The target is the Longitudinals lacking protein-like of Drosophila melanogaster.

Target sequence: MMSSDQQFFLKWNDFQTNMVTSFRHLRDEKSFTDVTLACEGQTCKAHKMVLSACSPYFKALLEENPSKHPIIILKDVSYIHLQAILEFMYAGEVNVSQEQLPAFLKTADRLKVKGLAETPSSIKREG

Starting minibinder: SPMIKRIIIRYNKEKKQYEIYFFDENGNEVDYEKAIRELSDLPEDVPEIYLPLDDDGILVIPEKSLDKVIDFFKKNGYEVELIQ

In silico complex, binder last:
């Protein structure tokens, strides 16, 4: 008998899916949101941790001037594209029309969104 | 049409921060949430404006960006007063 020391493996199946769903739910409820983004006369709230994890642009901006509740006014960004970028950051996917795709990708590149900026293989048609 | 006519930036010595307040043409204070929506809709092409909200709900301008933010407001035709 090699050992009497027993360990138990416990695993949460679908952990990643549940985490994604949970963070999207927190954003939609505005729970623990700690940053406000504004563009085109509209605002939305998000989490600094998600923005920083998904965008070196936001990470640098938020780290340079630490604040409990920053407000970031983004110029030359359309609100519909900002909302689509946020959905992509939280869910890892988003649907964008062919008409909107070039401007959306330009905005994502400007904000250095991981998985979109300078990464054409992430773009797939939806039929 | 813009709601904001005048912007007052005041240095708070106790908190050691620059606080920003917005006023309409009648001298009434414009709520900061309405103000940031107006600022976000301006035609001027700048990369971004970063304005912290402190624990008391007061909008702050970081010292490092003070000149940049003041220049942005003046370029857009706002009356700006810095009170120290």
């Amino acid at each position: 008998m090699m050992s009497s020391d027993q360990q138990f493996f416990l695993k949460w199946n679908d952990f990643q899916t549940n985490m994604v769903t949970s963070f999207r739910h927190l954003r939609d409820e505005k729970s623990f949101t700690d940053v406000t983004l504004a563009c085109e006369g509209q605002t939305c709230k998000a989490h600094k941790m998600v923005l920083s994890a998904c965008s070196p642009y936001f990470k640098a901006l938020l780290e340079e001037n630490p604040s409990k509740h920053p407000i970031i006014i983004l110029k030359d960004v359309s609100y519909i594209h900002l909302q689509a970028i946020l959905e992509f950051m939280y869910a890892g996917e988003v649907n964008v029309s062919q008409e909107q795709l070039p401007a959306f990708l330009k905005t994502a590149d400007r904000l250095k969104v991981k998985g979109l900026a300078e990464t054409p293989s992430s773009i797939k048609r939806e039929g | 049409s813009p709601m904001i006519k005048r912007i007052i930036i005041r240095y708070n010595k106790e908190k050691k921060q620059y606080e920003i307040y917005f006023f309409d043409e009648n001298g009434n204070e414009v709520d900061y949430e309405k103000a940031i929506r107006e600022l976000s809709d301006l035609p001027e092409d700048v990369p971004e404006i970063y304005l912290p909200l402190d624990d008391d709900g007061i909008l702050v301008i970081p010292e490092k960006s003070l000149d940049k933010v003041i220049d942005f407001f003046k370029k857009n035709g706002y009356e700006v007063e810095l009170i120290q």

All complexes described here are computer models, and the binding outcomes are predicted from them rather than measured.

The first candidate makes the binder substitutions I36->Y and S40->A, and predicted binding is greatly reduced from that of the starting design, which remains the reference. In the binder's first helix, I36 rests against target I71 and I73, while S40 fits against target A38 and C39 and hydrogen bonds to the backbone of target E40 and G41. The candidate cannot be placed reliably on the target, so its new contacts are unknown.

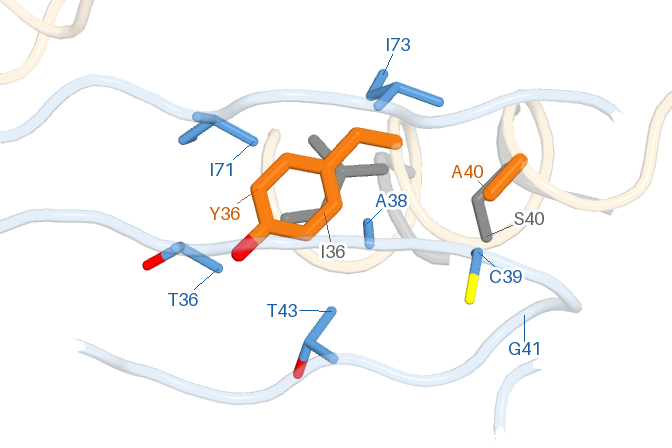
I36->Y and S40->A, with old side chains in gray, new ones in orange, and target residues including A38, C39, I71 and I73 in blue. Only one of the repeated predictions is pictured each time, with dashes for its possible hydrogen bonds; the discussion ignores those that don't recur across predictions.

With F73->L, predicted binding is essentially unchanged, and the substitution is not kept. This position in the binder's second helix makes no lasting contact with the target as either phenylalanine or leucine, which probably explains the tolerance.

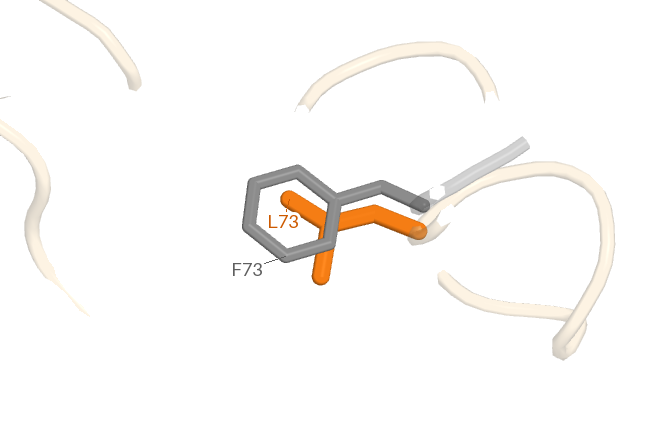
F73->L, with no target residue near enough to be drawn.

P62->T is predicted to destabilize the complex. The proline, in a binder loop, lies against target N65, which threonine only grazes. Binder I36 and I49 also lose contact with target I73, so the rigid ring may help hold a shape that matters beyond the loop itself.

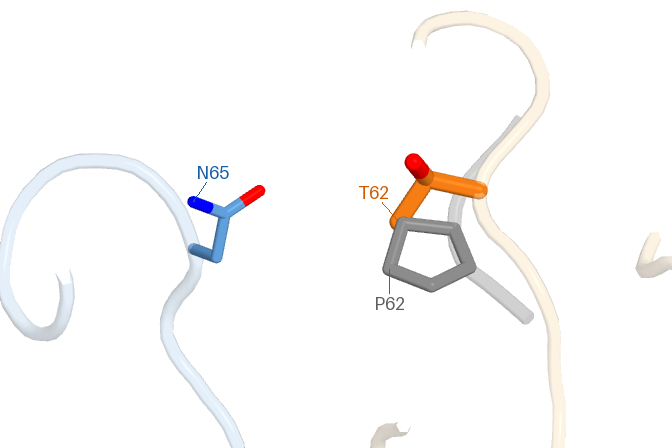
P62->T beside target N65.

The next candidate carries Y50->Q in the binder's third strand, and its predicted binding is reduced. Tyrosine nestles among target L61, N65, P70 and I72 and hydrogen bonds to the N65 backbone. Glutamine still reaches target L61 and I72 and bonds to the L61 backbone, but gives up N65 and P70. A broad aromatic ring seems to cover this largely nonpolar patch more fully.

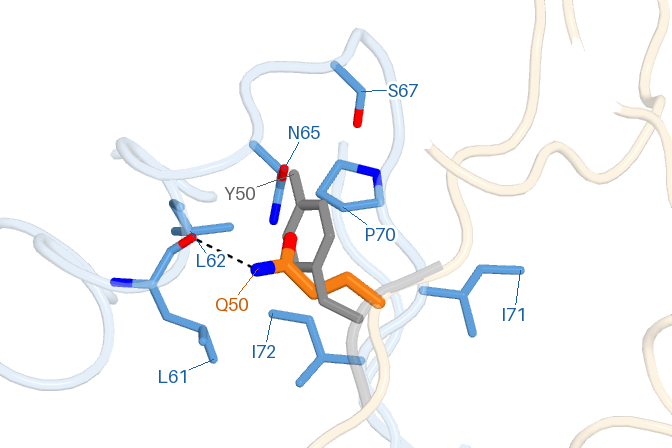
Y50->Q among target L61, N65, P70 and I72.

Together, I36->T and S40->Y are predicted to destabilize the complex severely. No dependable bound arrangement emerges. Threonine offers less nonpolar surface to target I71 and I73, and tyrosine may not fit where serine sits against target A38 and C39, but either substitution could be responsible.

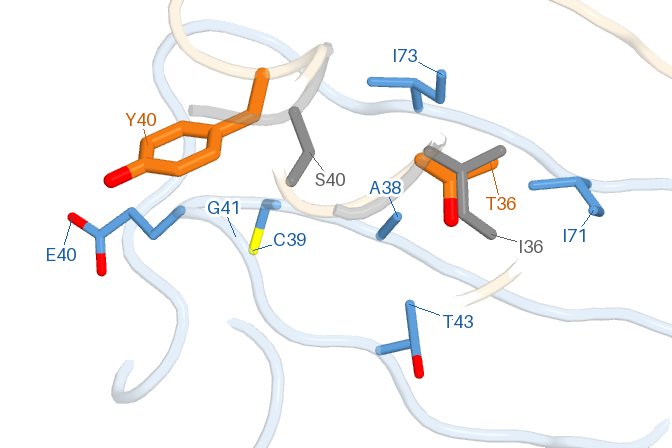
I36->T and S40->Y with target A38, C39, E40, I71 and I73.

With P52->S, predicted binding is improved, and this candidate becomes the reference. Proline in the binder's third strand leans on target S67, whereas serine only brushes target S67, H69, P70 and I71. Nearby, binder Y50 gains a hydrogen bond to target S67. The flanking binder residues L51 and L53 pair with the target backbone, and proline generally suits strands poorly, so removing it may let this stretch settle more comfortably.

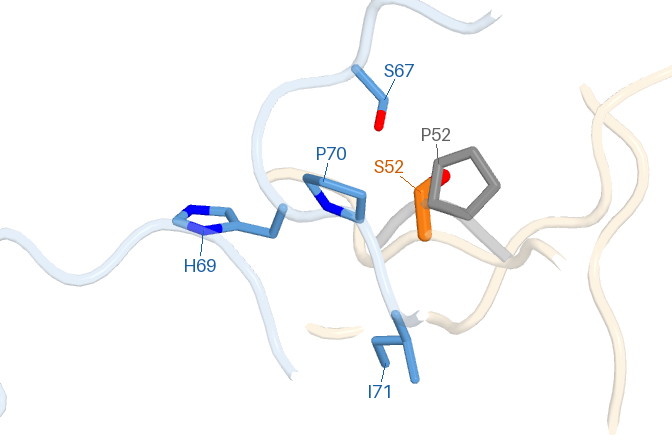
P52->S near target S67, H69, P70 and I71.

Combining D45->K and K68->D on the binder reduces predicted binding. In the binder loop, K45 replaces a like-charge approach to target D76 with a salt bridge, while binder position 68 has no persistent target contact before or after. The bridge looks favorable, but binder S40, L42 and V46 lose contacts with target K75. That rearrangement, or an effect of D68 within the binder, may outweigh it.

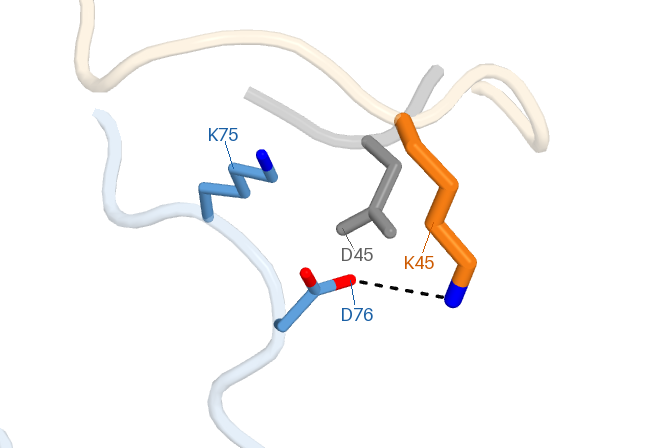
D45->K beside target K75 and D76.

For I49->V with Y50->Q, predicted binding is probably reduced. Binder V49 keeps the backbone hydrogen bond and side-chain contact that isoleucine makes with target I73. Binder Q50 hydrogen bonds to target N65 but lacks the tyrosine's fit against target L61, P70 and I72, making it the likelier source of any loss.

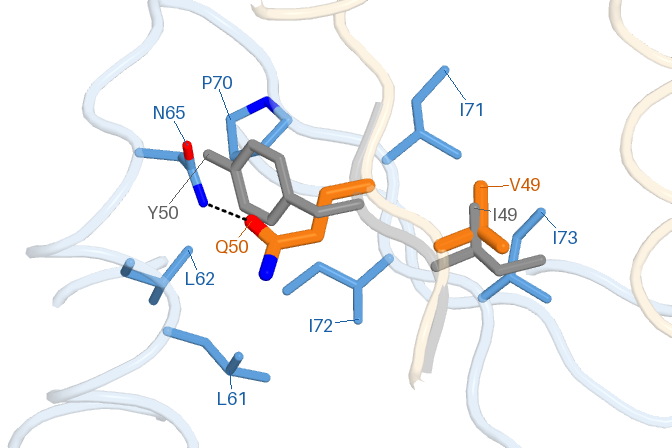
I49->V and Y50->Q with target L61, N65, P70, I72 and I73.

I36->F and R37->Q, both in the binder's first helix, are predicted to destabilize the complex strongly. F36 touches target I71 but no longer I73, and Q37 keeps the arginine's contact with target G41 while adding Q42. Binder S40 loses its backbone pairing with target E40. The bulkier ring may shift the helix, although the candidate does not separate the two substitutions.

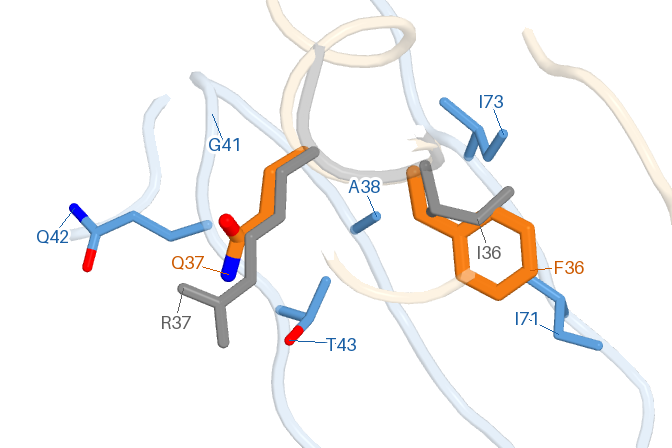
I36->F and R37->Q near target G41, Q42, I71 and I73.

When R37->I is paired with E38->D, predicted binding is reduced. Isoleucine meets target G41 as arginine does, and binder position 38 has no settled target contact in either form. Binder D41 loses touch with target E40 and G41, but the contacts at the substituted positions do not explain the result.

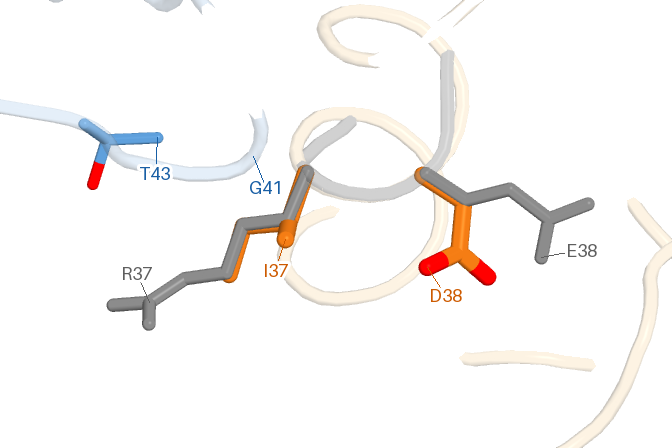
R37->I and E38->D with target G41 and T43.

E48->I, in the binder's third strand, is predicted to destabilize the complex. Glutamate hydrogen bonds to target Y57, and isoleucine trades that bond for nonpolar contact with target L61, I72 and L74. Binder Y50 also loses its bond to target S67. The added hydrophobic contact apparently does not repay the loss of a well-placed hydrogen bond acceptor.

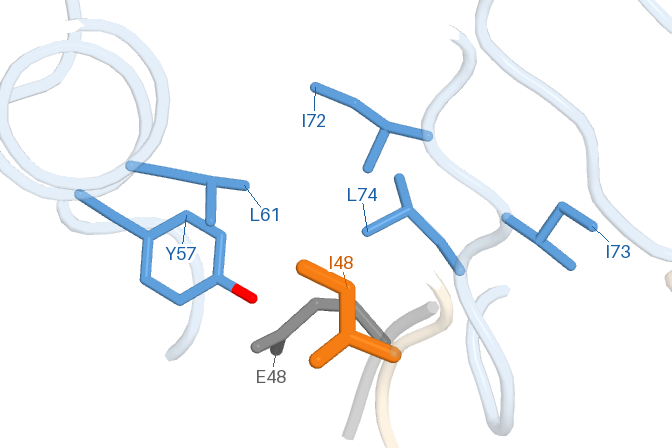
E48->I among target Y57, L61, I72 and L74.

A candidate with L39->F and Y50->Q leaves predicted binding about the same and is not carried forward. Like leucine, binder F39 lies against target I73 and bonds through its backbone to target K75. Binder Q50 retains only the contact with target L61. Since Y50->Q alone is unfavorable in the starting design, F39 or the S52 now present may offset it, though the contacts do not show how.

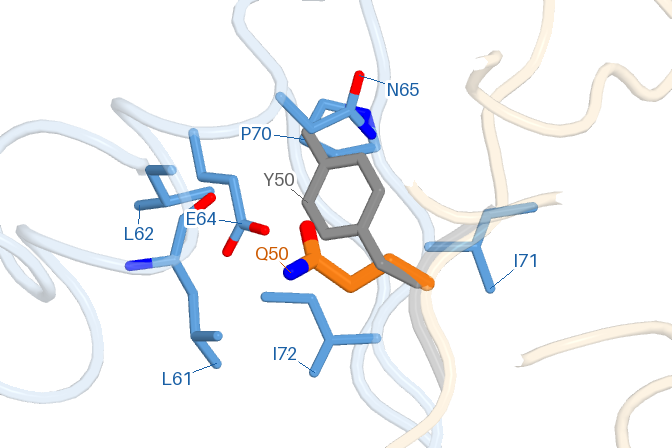
Y50->Q with target L61, N65, P70 and I72.

D55->W sharply reduces predicted binding. The aspartate, in a binder loop, forms a salt bridge with target K68. Tryptophan can lie along that lysine but cannot balance its positive charge, and the hydrogen bond from binder Y50 to target S67 also disappears. Charge pairing appears to be worth much more here than a large contact surface.

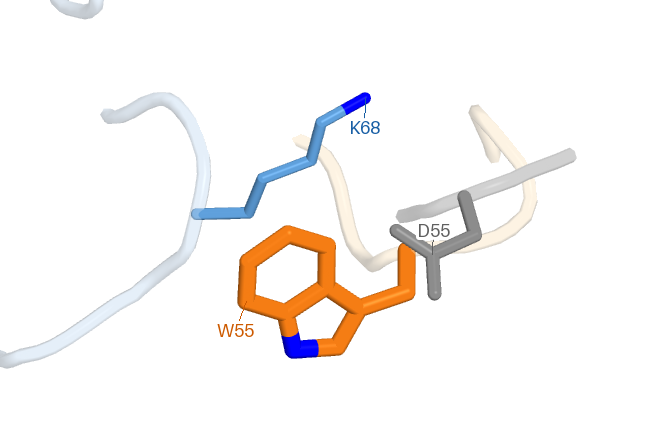
D55->W beside target K68.

With L51->F and S52->Q, predicted binding holds roughly level, so the reference stays. Binder F51 preserves the backbone hydrogen bond to target I71 and adds contact with target I73, while Q52 meets target S67 more fully than serine does. Losses elsewhere, including the bond from binder Y50 to the target N65 backbone, may cancel these gains.

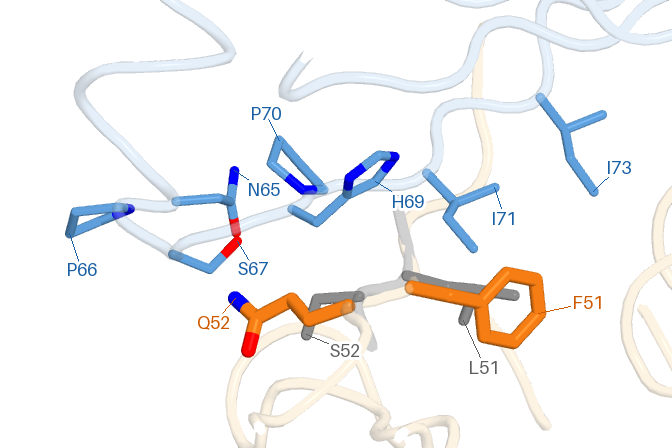
L51->F and S52->Q near target S67, H69, I71 and I73.

L51->N is predicted to destabilize the complex greatly. Leucine pairs its backbone with target I71, whereas asparagine pairs with and rests against target H69. The binder's first helix also loses contact with target I73 and its backbone bond to target E40. Given that phenylalanine is tolerated, a hydrophobic side chain at binder position 51 may be needed to keep strand and helix aligned on the target.

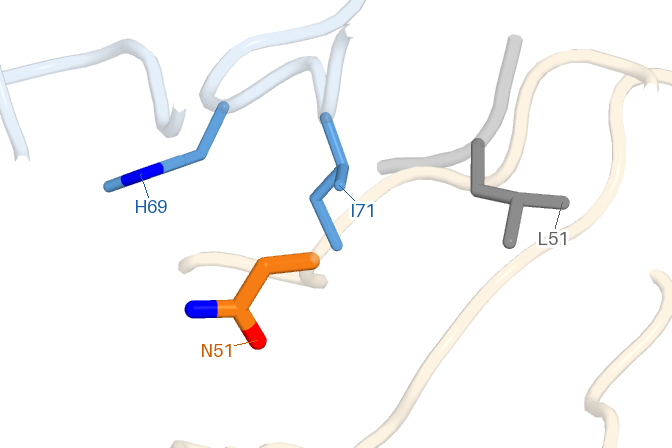
L51->N with target H69 and I71, the old binder overlaid on the new pose.

The combination of V46->D and S65->Y is predicted to stabilize the complex, and both substitutions join S52 in the reference. In the binder's second helix, serine scarcely reaches target N65, while the longer tyrosine lies against it and forms a hydrogen bond. In the binder loop, D46 has only marginal contact with target K75, which valine touches directly, though its negative charge may suit the nearby lysine. The tyrosine offers the more visible explanation, but neither substitution is tested alone.

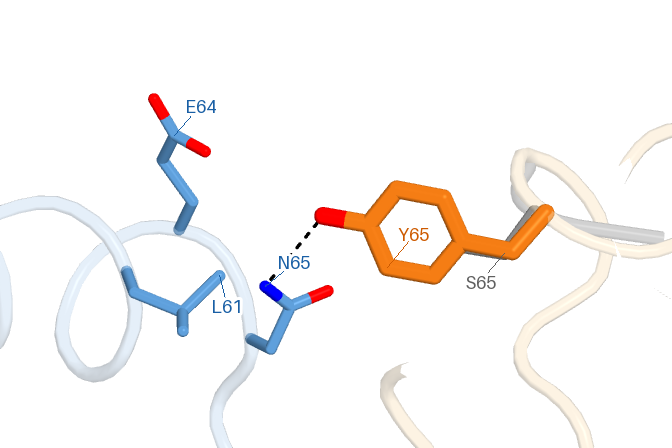
S65->Y near target L61, E64 and N65.

Introducing E48->F and I49->F reduces predicted binding. In the reference, binder E48 hydrogen bonds to target Y57, and I49 pairs with the backbone of target I73. In the candidate, F48 takes over that pairing and F49 faces target L61, E64, N65 and I72. The strand thus appears to slip by one residue, and the bond to target Y57 is lost, along with the pairing of binder S40 with target E40.

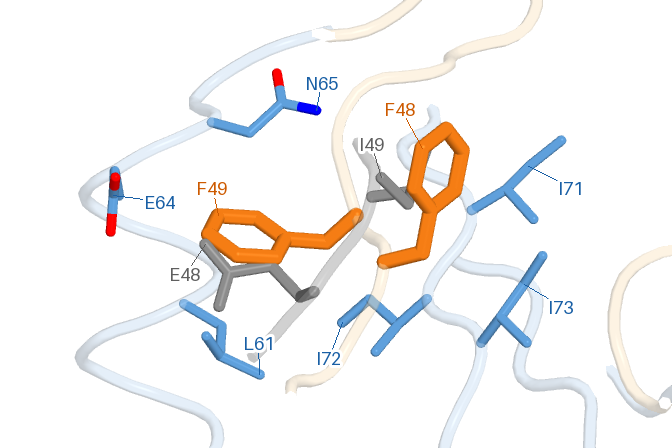
E48->F and I49->F with target L61, E64, N65, I72 and I73, the old binder overlaid on the new pose.

With E44->S, predicted binding is slightly improved, and the candidate becomes the reference. Glutamate and serine both sit against target K75 from this binder loop, and binder E48 loses its contact with target L61, so the contacts do not account for the gain. One possibility is that less negative charge helps in a loop that also carries D45 and D46.

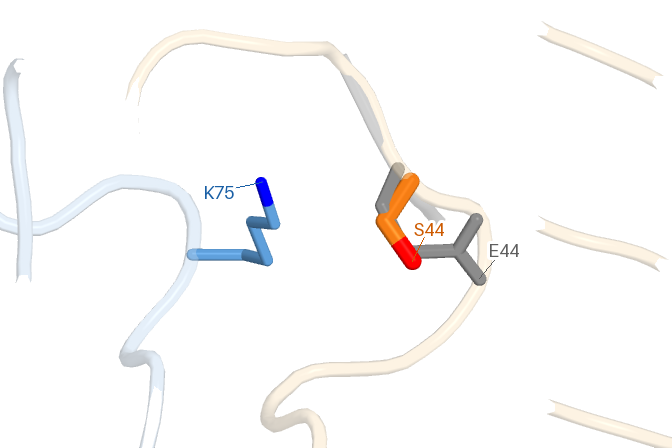
E44->S beside target K75.

L42->W makes no appreciable difference to predicted binding and is not retained. This binder loop residue hydrogen bonds to target K75 through its backbone, which either side chain allows. Elsewhere, binder E33 gains a salt bridge with target K45 while S40 loses its pairing with target E40, changes that may balance out.

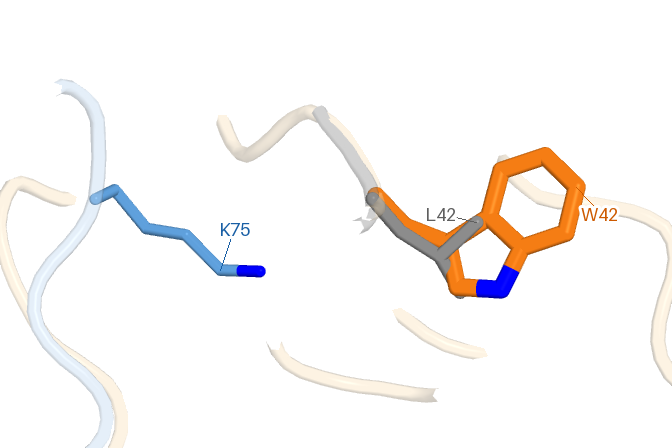
L42->W beside target K75.

The best design overall carries E44->S, V46->D, P52->S and S65->Y. Its predicted binding is greatly improved over the start, and its interface is modeled with confidence.

Final minibinder: SPMIKRIIIRYNKEKKQYEIYFFDENGNEVDYEKAIRELSDLPSDDPEIYLSLDDDGILVIPEKYLDKVIDFFKKNGYEVELIQ

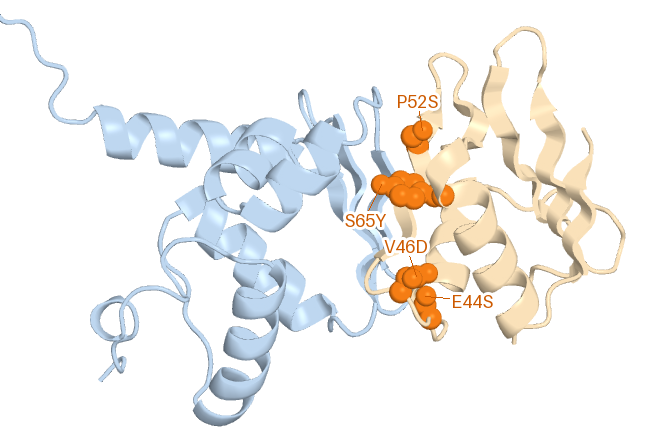
The whole final complex, with the target in pale blue, the binder in pale orange, and side chains that differ from the start as orange spheres.

Against this target, the predictions favor a binder strand whose backbone, at positions 47, 49, 51 and 53, pairs with target K75, I73, I71 and H69. Along that strand they favor glutamate at 48 to hydrogen bond with target Y57, a branched aliphatic residue at 49 against target I73, a hydrophobic residue at 51, and serine rather than proline at 52. Tyrosine is the safer choice at binder position 50, where it covers target L61, P70 and I72, although glutamine is tolerated in one combination.

Around the strand, the preferred binder has isoleucine at 36 against target I71 and I73, a small serine at 40 beside target A38 and C39, aspartate at 55 opposite target K68, and proline at 62. The evidence for positions 36 and 40 comes only from double substitutions. Likewise, binder Y65, which reaches target N65, is favored together with D46, and serine at 44 adds a little.

The predictions weigh most heavily against replacing binder I36 along with a helix neighbor, putting polar asparagine at 51, and trading the charge at 55 for aromatic bulk. They also discourage adding a salt bridge or hydrophobic contact when existing hydrogen bonds or the alignment of the strand are lost in exchange.